# Minibinder variants against a Planctomycetia penicillinase repressor

The target is a penicillinase repressor from Planctomycetia.

Target sequence: MPEIDIDVTDTELSVLEILWAHPEGIAVREIVLKLYGRHEHSLHGGVKSFLDRLLEKGLVAVDKSGFAHRFSAVLDRQEFVGLQLKKMAESHFGGSLAPMLLSLVDQVKLSEKQRASIEKIIKNIKD

Starting binder: SPGGEVFRKMSKKNLRFILNVLIEHLEAWKSELENSPEAGTPEVKEMIEQIGLLIDVFKEQAQ

Folding the sequences together gives this model.
Amino acid sequence: MPEIDIDVTDTELSVLEILWAHPEGIAVREIVLKLYGRHEHSLHGGVKSFLDRLLEKGLVAVDKSGFAHRFSAVLDRQEFVGLQLKKMAESHFGGSLAPMLLSLVDQVKLSEKQRASIEKIIKNIKD
Amino acid sequence: SPGGEVFRKMSKKNLRFILNVLIEHLEAWKSELENSPEAGTPEVKEMIEQIGLLIDVFKEQAQ
């Protein structure tokens, strides 16, 4: 069964950010230009390798119907972040987003009044 | 503490990315409330202030 693996490297995230800006799909040459500002043969191989890993993770799809293969993100930007947060909540906070978001908030020093105000708003956020 | 350590182990790029998406959602919600017919009520004014505080916290962490 194909599963989505949302554990990505910083470079893989950079590729996904480019794909989210091009929902119609984008070819390797254009990805190279956006990542590096230039074309060189050696850069194509690296970008193709990042795309292959993202394909294996279920995060990228390829359309092979045209002259150039076009790559697109499987999840949109918001869906990707939602799954990352959900996985973290499941691993460490019993599957609930509210305690996870409060844990993030508690890393900043806040007065008791500020913290209570933030807690009220976080509890209004739907899972 | 296991709760706080999961965020400290995440790459700074990924954490900042997550925080920026959350900020975008909160800013949209705050704007929706500011433009609603109920924006002048004490209840909605308090929600707007609370959302603003949460945005400020996430922006501080995203630096």

All structures and binding outcomes described here come from computation rather than measurement.

## Design 1: Val6→Ile

Swapping Val6→Ile in the binder's first helix leaves predicted binding essentially unchanged. Both side chains rest against target Met88, His92 and Phe93, so the extra carbon finds no new partner. The starting binder remains the reference, the best design so far.

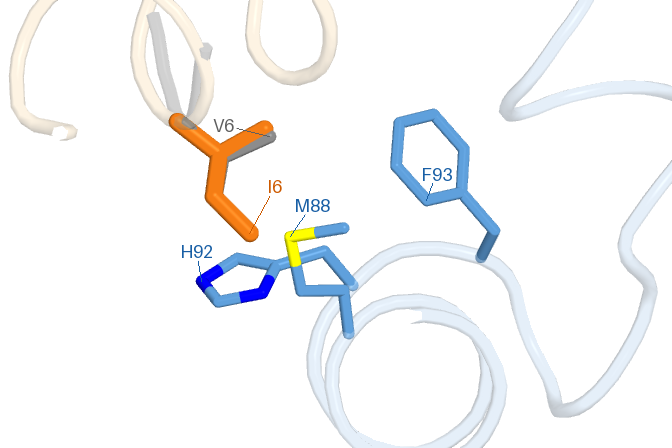
Val6→Ile beside target Met88, His92 and Phe93, with the old side chain gray, the new one orange and target residues blue. Throughout, dashed lines are the polar contacts of just the one model drawn; the discussion ignores those that don't recur across predictions.

## Design 2: Ser11→Tyr

Ser11→Tyr is predicted to be severely damaging. In the binder loop after helix 1, serine hydrogen-bonds to target Asp10. The variant has no reliable bound structure, but tyrosine may be too bulky to place its hydroxyl in the same way.

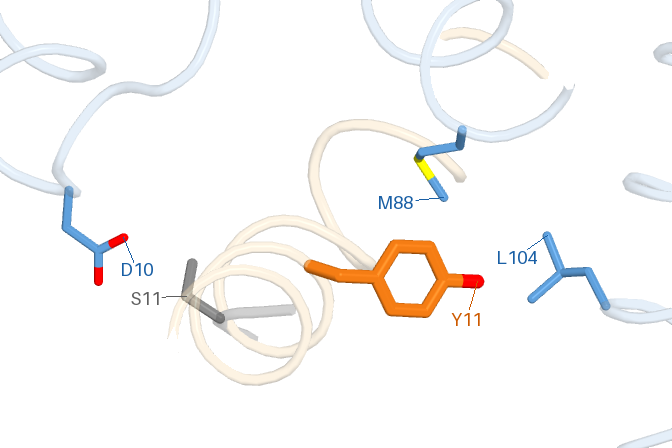
Ser11→Tyr overlaid on the reference pose, with target Asp10, Met88 and Leu104.

## Design 3: Phe17→Trp/Ile51→Ala

With Phe17→Trp/Ile51→Ala, predicted binding is far weaker and the binder's placement is uncertain. Phe17, in helix 2, sits among target Leu13, Trp20, Arg77, Phe80 and Val81, while Ile51, in helix 3, touches target Ile121. Tryptophan could crowd the first site and alanine underfill the second.

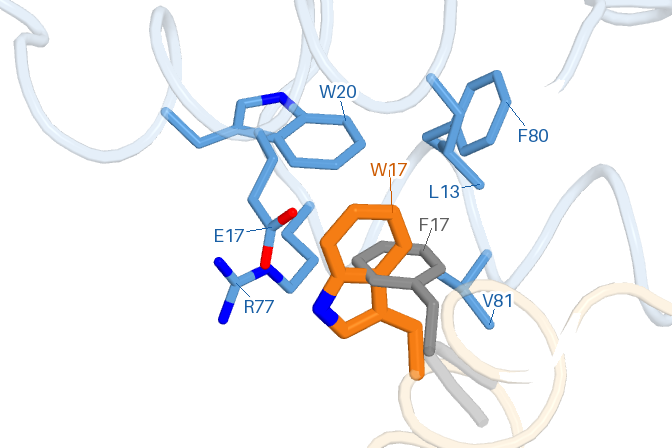
Phe17→Trp among target Leu13, Trp20, Arg77, Phe80 and Val81.

## Design 4: Phe58→Val

Phe58→Val greatly underperforms in silico. The helix 3 phenylalanine covers target Leu104 and Val105. No dependable complex emerges with valine, which is probably too short to fill this hydrophobic space.

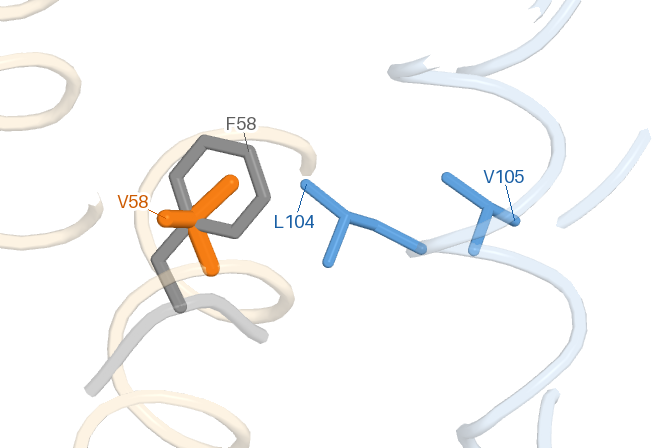
Phe58→Val beside target Leu104 and Val105.

## Design 5: Ser11→Asn

Predicted binding is reduced by Ser11→Asn. The hydrogen bond to target Asp10 survives and others form elsewhere, but binder Lys13 loses its salt bridge to target Glu17, and binder Asn14 and His25 lose packing. Together with the tyrosine result, this suggests that the loop needs a small residue.

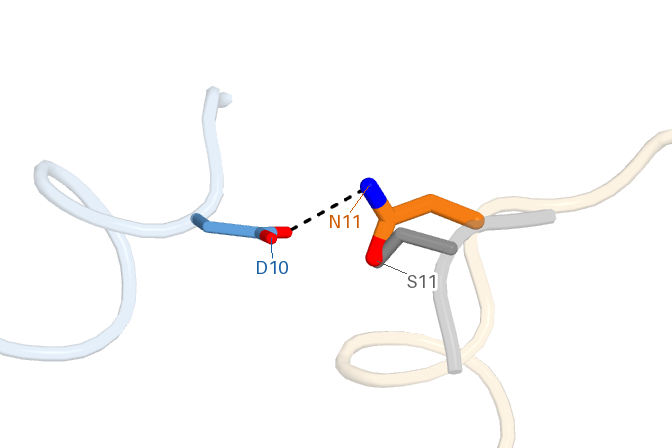
Ser11→Asn beside target Asp10.

## Design 6: Gly4→Asn/Lys13→Val

Gly4→Asn/Lys13→Val gives weaker predicted binding. Position 4, in helix 1, still hydrogen-bonds to target Gln107. In helix 2, lysine lies along target Asp10, Leu13 and Ser14 and pairs with Glu17, whereas valine reaches only Asp10. Binder Asn14 also loses its hold on target Leu13 and Gln84. Lost reach and charge are plausible causes, though neither swap is isolated.

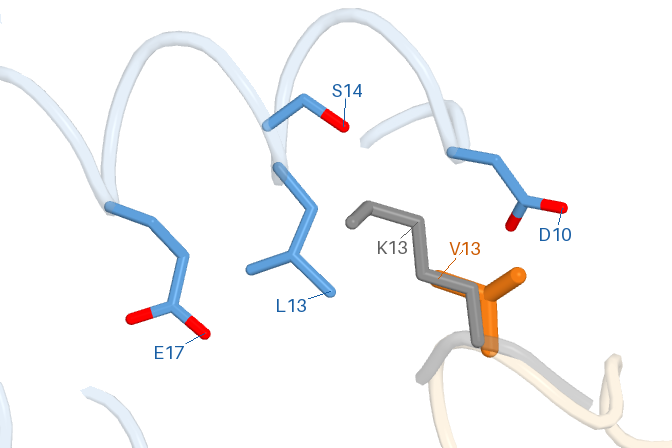
Lys13→Val near target Asp10, Leu13, Ser14 and Glu17.

## Design 7: Glu24→His/Leu54→His

Glu24→His/Leu54→His is predicted to be highly damaging. Glu24, in helix 2, forms a salt bridge with target Arg77, and Leu54, in helix 3, nestles against target Ile121 and Ile122. The variant cannot be placed confidently, perhaps because it both removes a charge pair and brings a polar ring to a nonpolar surface.

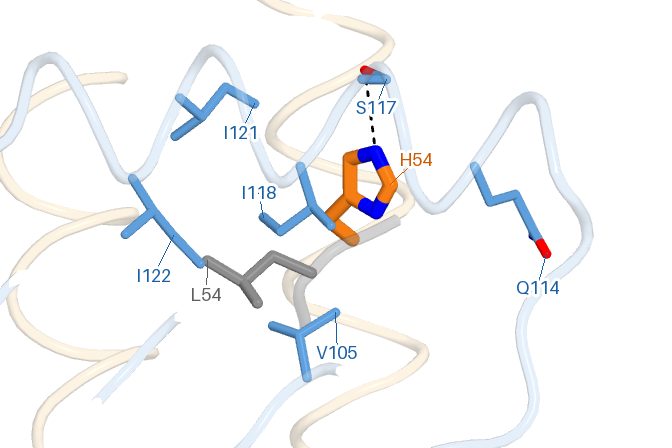
Leu54→His near target Ile118, Ile121 and Ile122.

## Design 8: Glu24→Gln/Leu54→Tyr

Predicted binding is also much weaker with Glu24→Gln/Leu54→Tyr, and the bound arrangement is unresolved. Glutamine keeps glutamate's shape but lacks the charge that complements target Arg77. Tyrosine may be too large for leucine's place beside the target isoleucines.

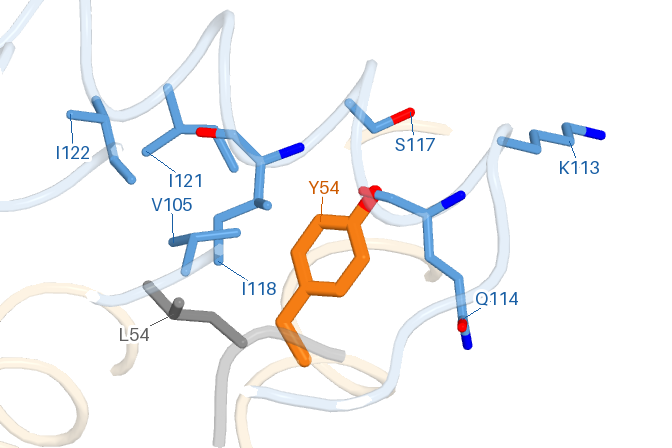
Leu54→Tyr near target Ile118, Ile121 and Ile122.

## Design 9: Glu46→Arg/Glu60→Ala

Glu46→Arg/Glu60→Ala, both in helix 3, is predicted to be tolerated. Position 46 has no lasting target contact with either charge, and alanine gives up only a glancing touch on target Val108. Both positions appear peripheral, and the reference stands.

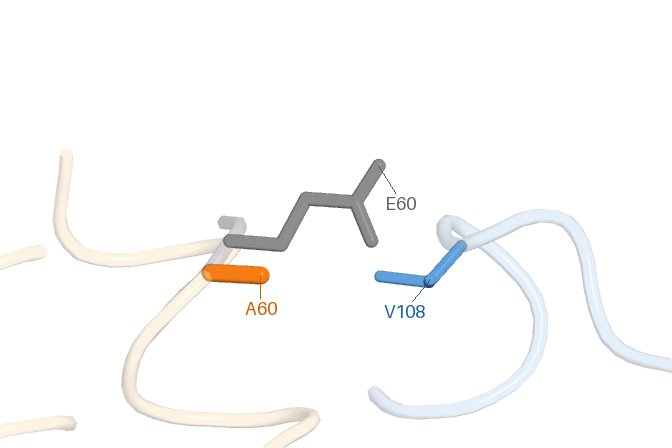
Glu60→Ala near target Val108.

## Design 10: Met10→Phe/Glu24→Leu

Met10→Phe/Glu24→Leu sharply reduces predicted binding and yields no trustworthy structure. A rigid ring replaces the flexible loop methionine that lies against target Met88, and leucine cannot form the salt bridge to target Arg77. Either change could contribute.

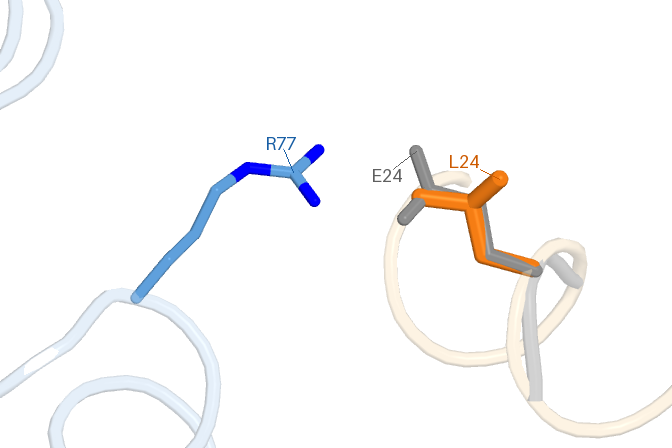
Glu24→Leu superimposed on the reference pose, beside target Arg77.

## Design 11: Val6→Thr/Leu54→Met

Val6→Thr/Leu54→Met underperforms by a wide margin in silico, without a well-defined complex. Threonine brings a hydroxyl to the largely nonpolar patch at target Met88, His92 and Phe93. Methionine stays hydrophobic but may fit target Ile121 and Ile122 less snugly than branched leucine. Their effects cannot be separated.

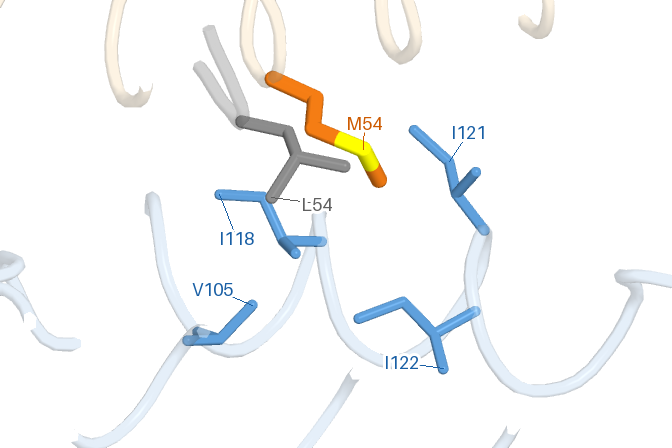
Leu54→Met near target Val105, Ile118, Ile121 and Ile122.

## Design 12: Gln61→Leu

Gln61→Leu, near the end of helix 3, is predicted to be advantageous. Leucine gives up glutamine's hydrogen bond to the backbone of target Leu104 but still packs against Leu104 and Val108, and binder Glu60 now settles against Val108 too. Matching these nonpolar side chains seems to outweigh the lost bond. This design becomes the reference.

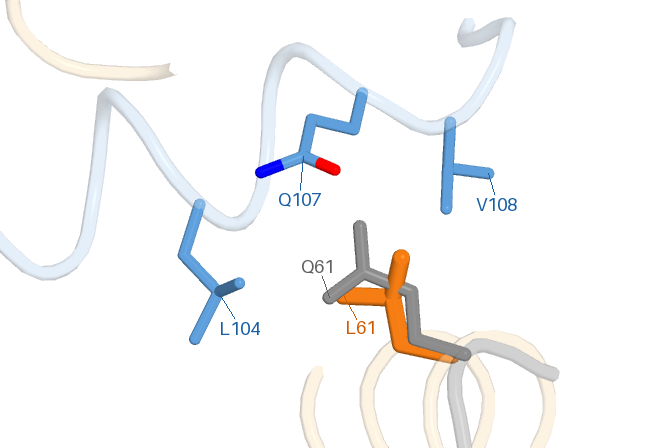
Gln61→Leu beside target Leu104, Gln107 and Val108.

## Design 13: Leu19→His

Added to the new reference, Leu19→His makes predicted binding far weaker. The helix 2 leucine leans on target Leu104, which histidine only grazes. Binder Phe17 and Val21 also leave target Arg77, and binder Val6 leaves target Phe93, suggesting that the polar ring disturbs how the helices sit.

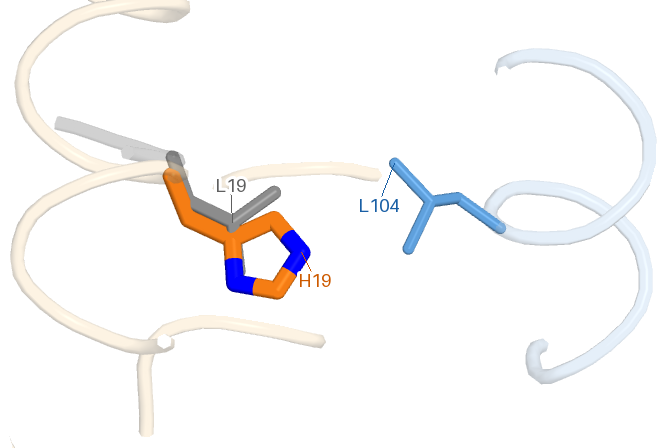
Leu19→His beside target Leu104.

## Design 14: Lys13→Ser/Glu24→Lys

Lys13→Ser/Glu24→Lys underperforms the reference in silico. Serine hydrogen-bonds to target Asp10 but loses lysine's packing and its salt bridge to target Glu17. Lys24 finds no stable partner and carries the same charge as target Arg77. The decline is milder than in earlier designs lacking Glu24, so their accompanying swaps probably contributed to those losses.

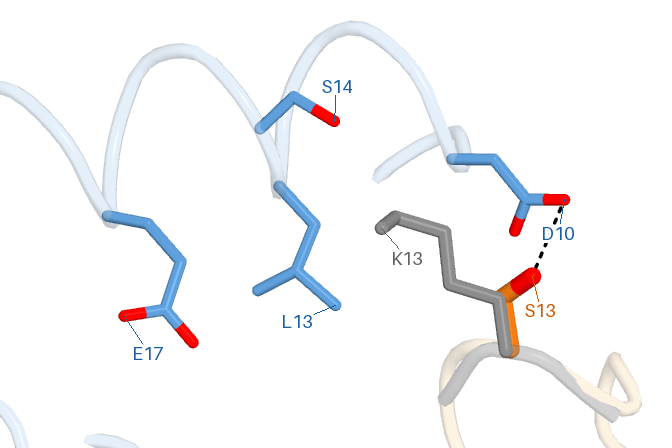
Lys13→Ser near target Asp10, Leu13, Ser14 and Glu17.

## Design 15: Asn14→Asp/Phe17→Ile

Predicted binding is greatly reduced with Asn14→Asp/Phe17→Ile in helix 2. Asparagine touches target Leu13 and hydrogen-bonds to Gln84; aspartate does neither and puts a negative charge near target Asp10. Isoleucine keeps only target Leu13 from phenylalanine's broad set of neighbors. Repulsion and a poorly filled site may both matter.

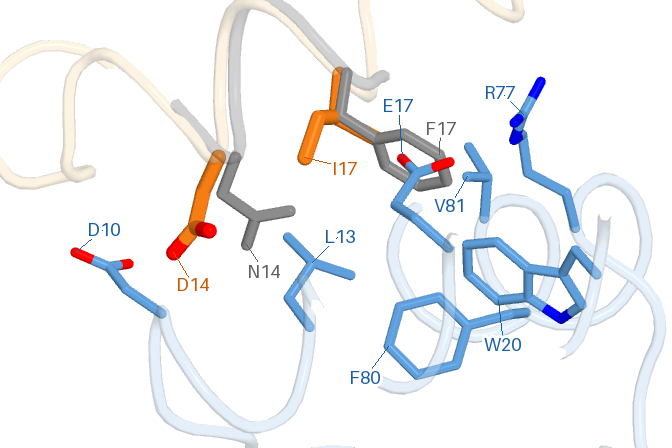
Asn14→Asp/Phe17→Ile near target Asp10, Leu13, Trp20, Arg77, Phe80 and Val81.

## Design 16: Glu60→Tyr

Glu60→Tyr leaves predicted binding about the same. Tyrosine touches target Val108 as glutamate does and gains no new partner, consistent with a permissive edge position. The swap is not carried forward.

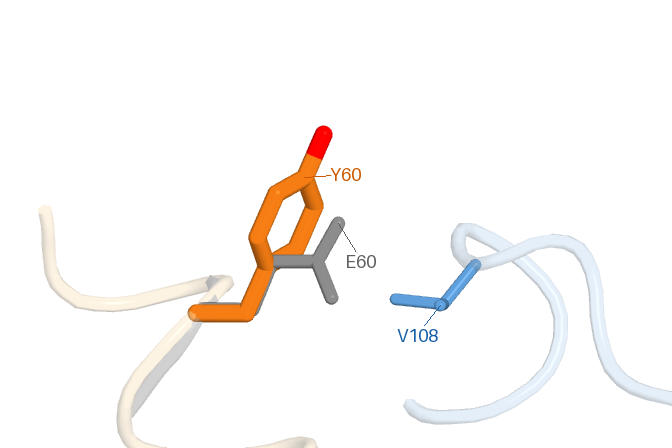
Glu60→Tyr beside target Val108.

## Design 17: Phe17→Leu/His25→Asn

With Phe17→Leu/His25→Asn in helix 2, predicted binding is stronger. Leucine loses contact with target Glu17 but, unlike isoleucine in design 15, keeps Leu13, Trp20, Arg77, Phe80 and Val81, perhaps because it branches farther from the backbone. Asn25 hydrogen-bonds to target Gln78, whereas His25 has no persistent contact in the reference. Binder Leu22 also gains target Leu101. Neither swap can be credited alone, and both are kept.

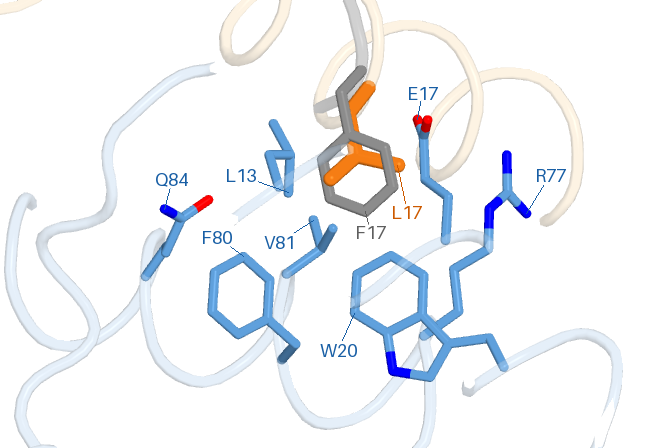
Phe17→Leu among target Leu13, Trp20, Arg77, Phe80 and Val81.

## Final design: Phe17→Leu/His25→Asn/Gln61→Leu

Design 17 is the best overall. Its interface is modelled with confidence, and its predicted binding is much stronger than that of the starting binder.

Final binder: SPGGEVFRKMSKKNLRLILNVLIENLEAWKSELENSPEAGTPEVKEMIEQIGLLIDVFKELAQ

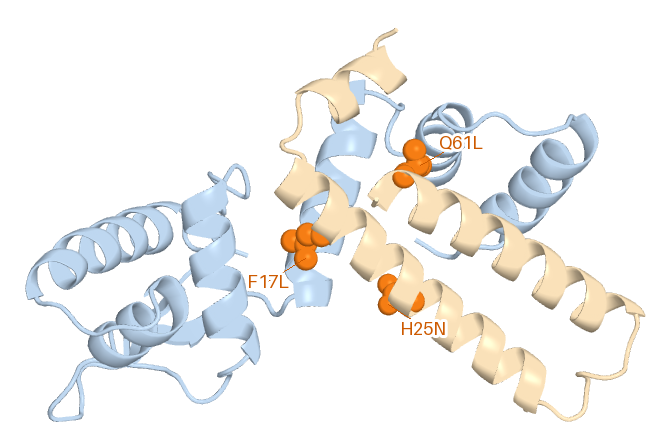
The final complex, with the target pale blue, the binder pale orange and the side chains from Phe17→Leu/His25→Asn/Gln61→Leu as orange spheres.

## What the predictions favor

The predictions favor closely fitted hydrophobic side chains. Binder helix 2 places Leu17 among target Leu13, Trp20, Phe80 and Val81, with binder Ile18, Val21 and Leu22 extending the contact. Helix 3 presents a large ring at 58 and leucine at 61 to the surface around target Leu104, while binder Trp29, Ile51 and Leu54 cover target Ile121 and Ile122. Binder Val6, Phe7 and Met10 meet the patch around target Met88 and His92. Leucine is also preferred to histidine at binder position 19, although it has no steady target contact in the final model.

The favored polar residues have specific partners: binder Ser11 with target Asp10, Lys13 with target Glu17, Asn14 with target Gln84, Glu24 with target Arg77 and Asn25 with target Gln78. Apart from Ser11, support for these comes from the modelled contacts and paired swaps.

The clearest changes to avoid are enlarging binder Ser11, shrinking Phe58 and putting a polar ring at 19. Paired swaps also argue, less directly, against replacing Leu54, using tryptophan or isoleucine at 17, and placing like charges near target Asp10 or Arg77. Binder positions 46 and 60 appear permissive, and position 6 accepts valine or isoleucine.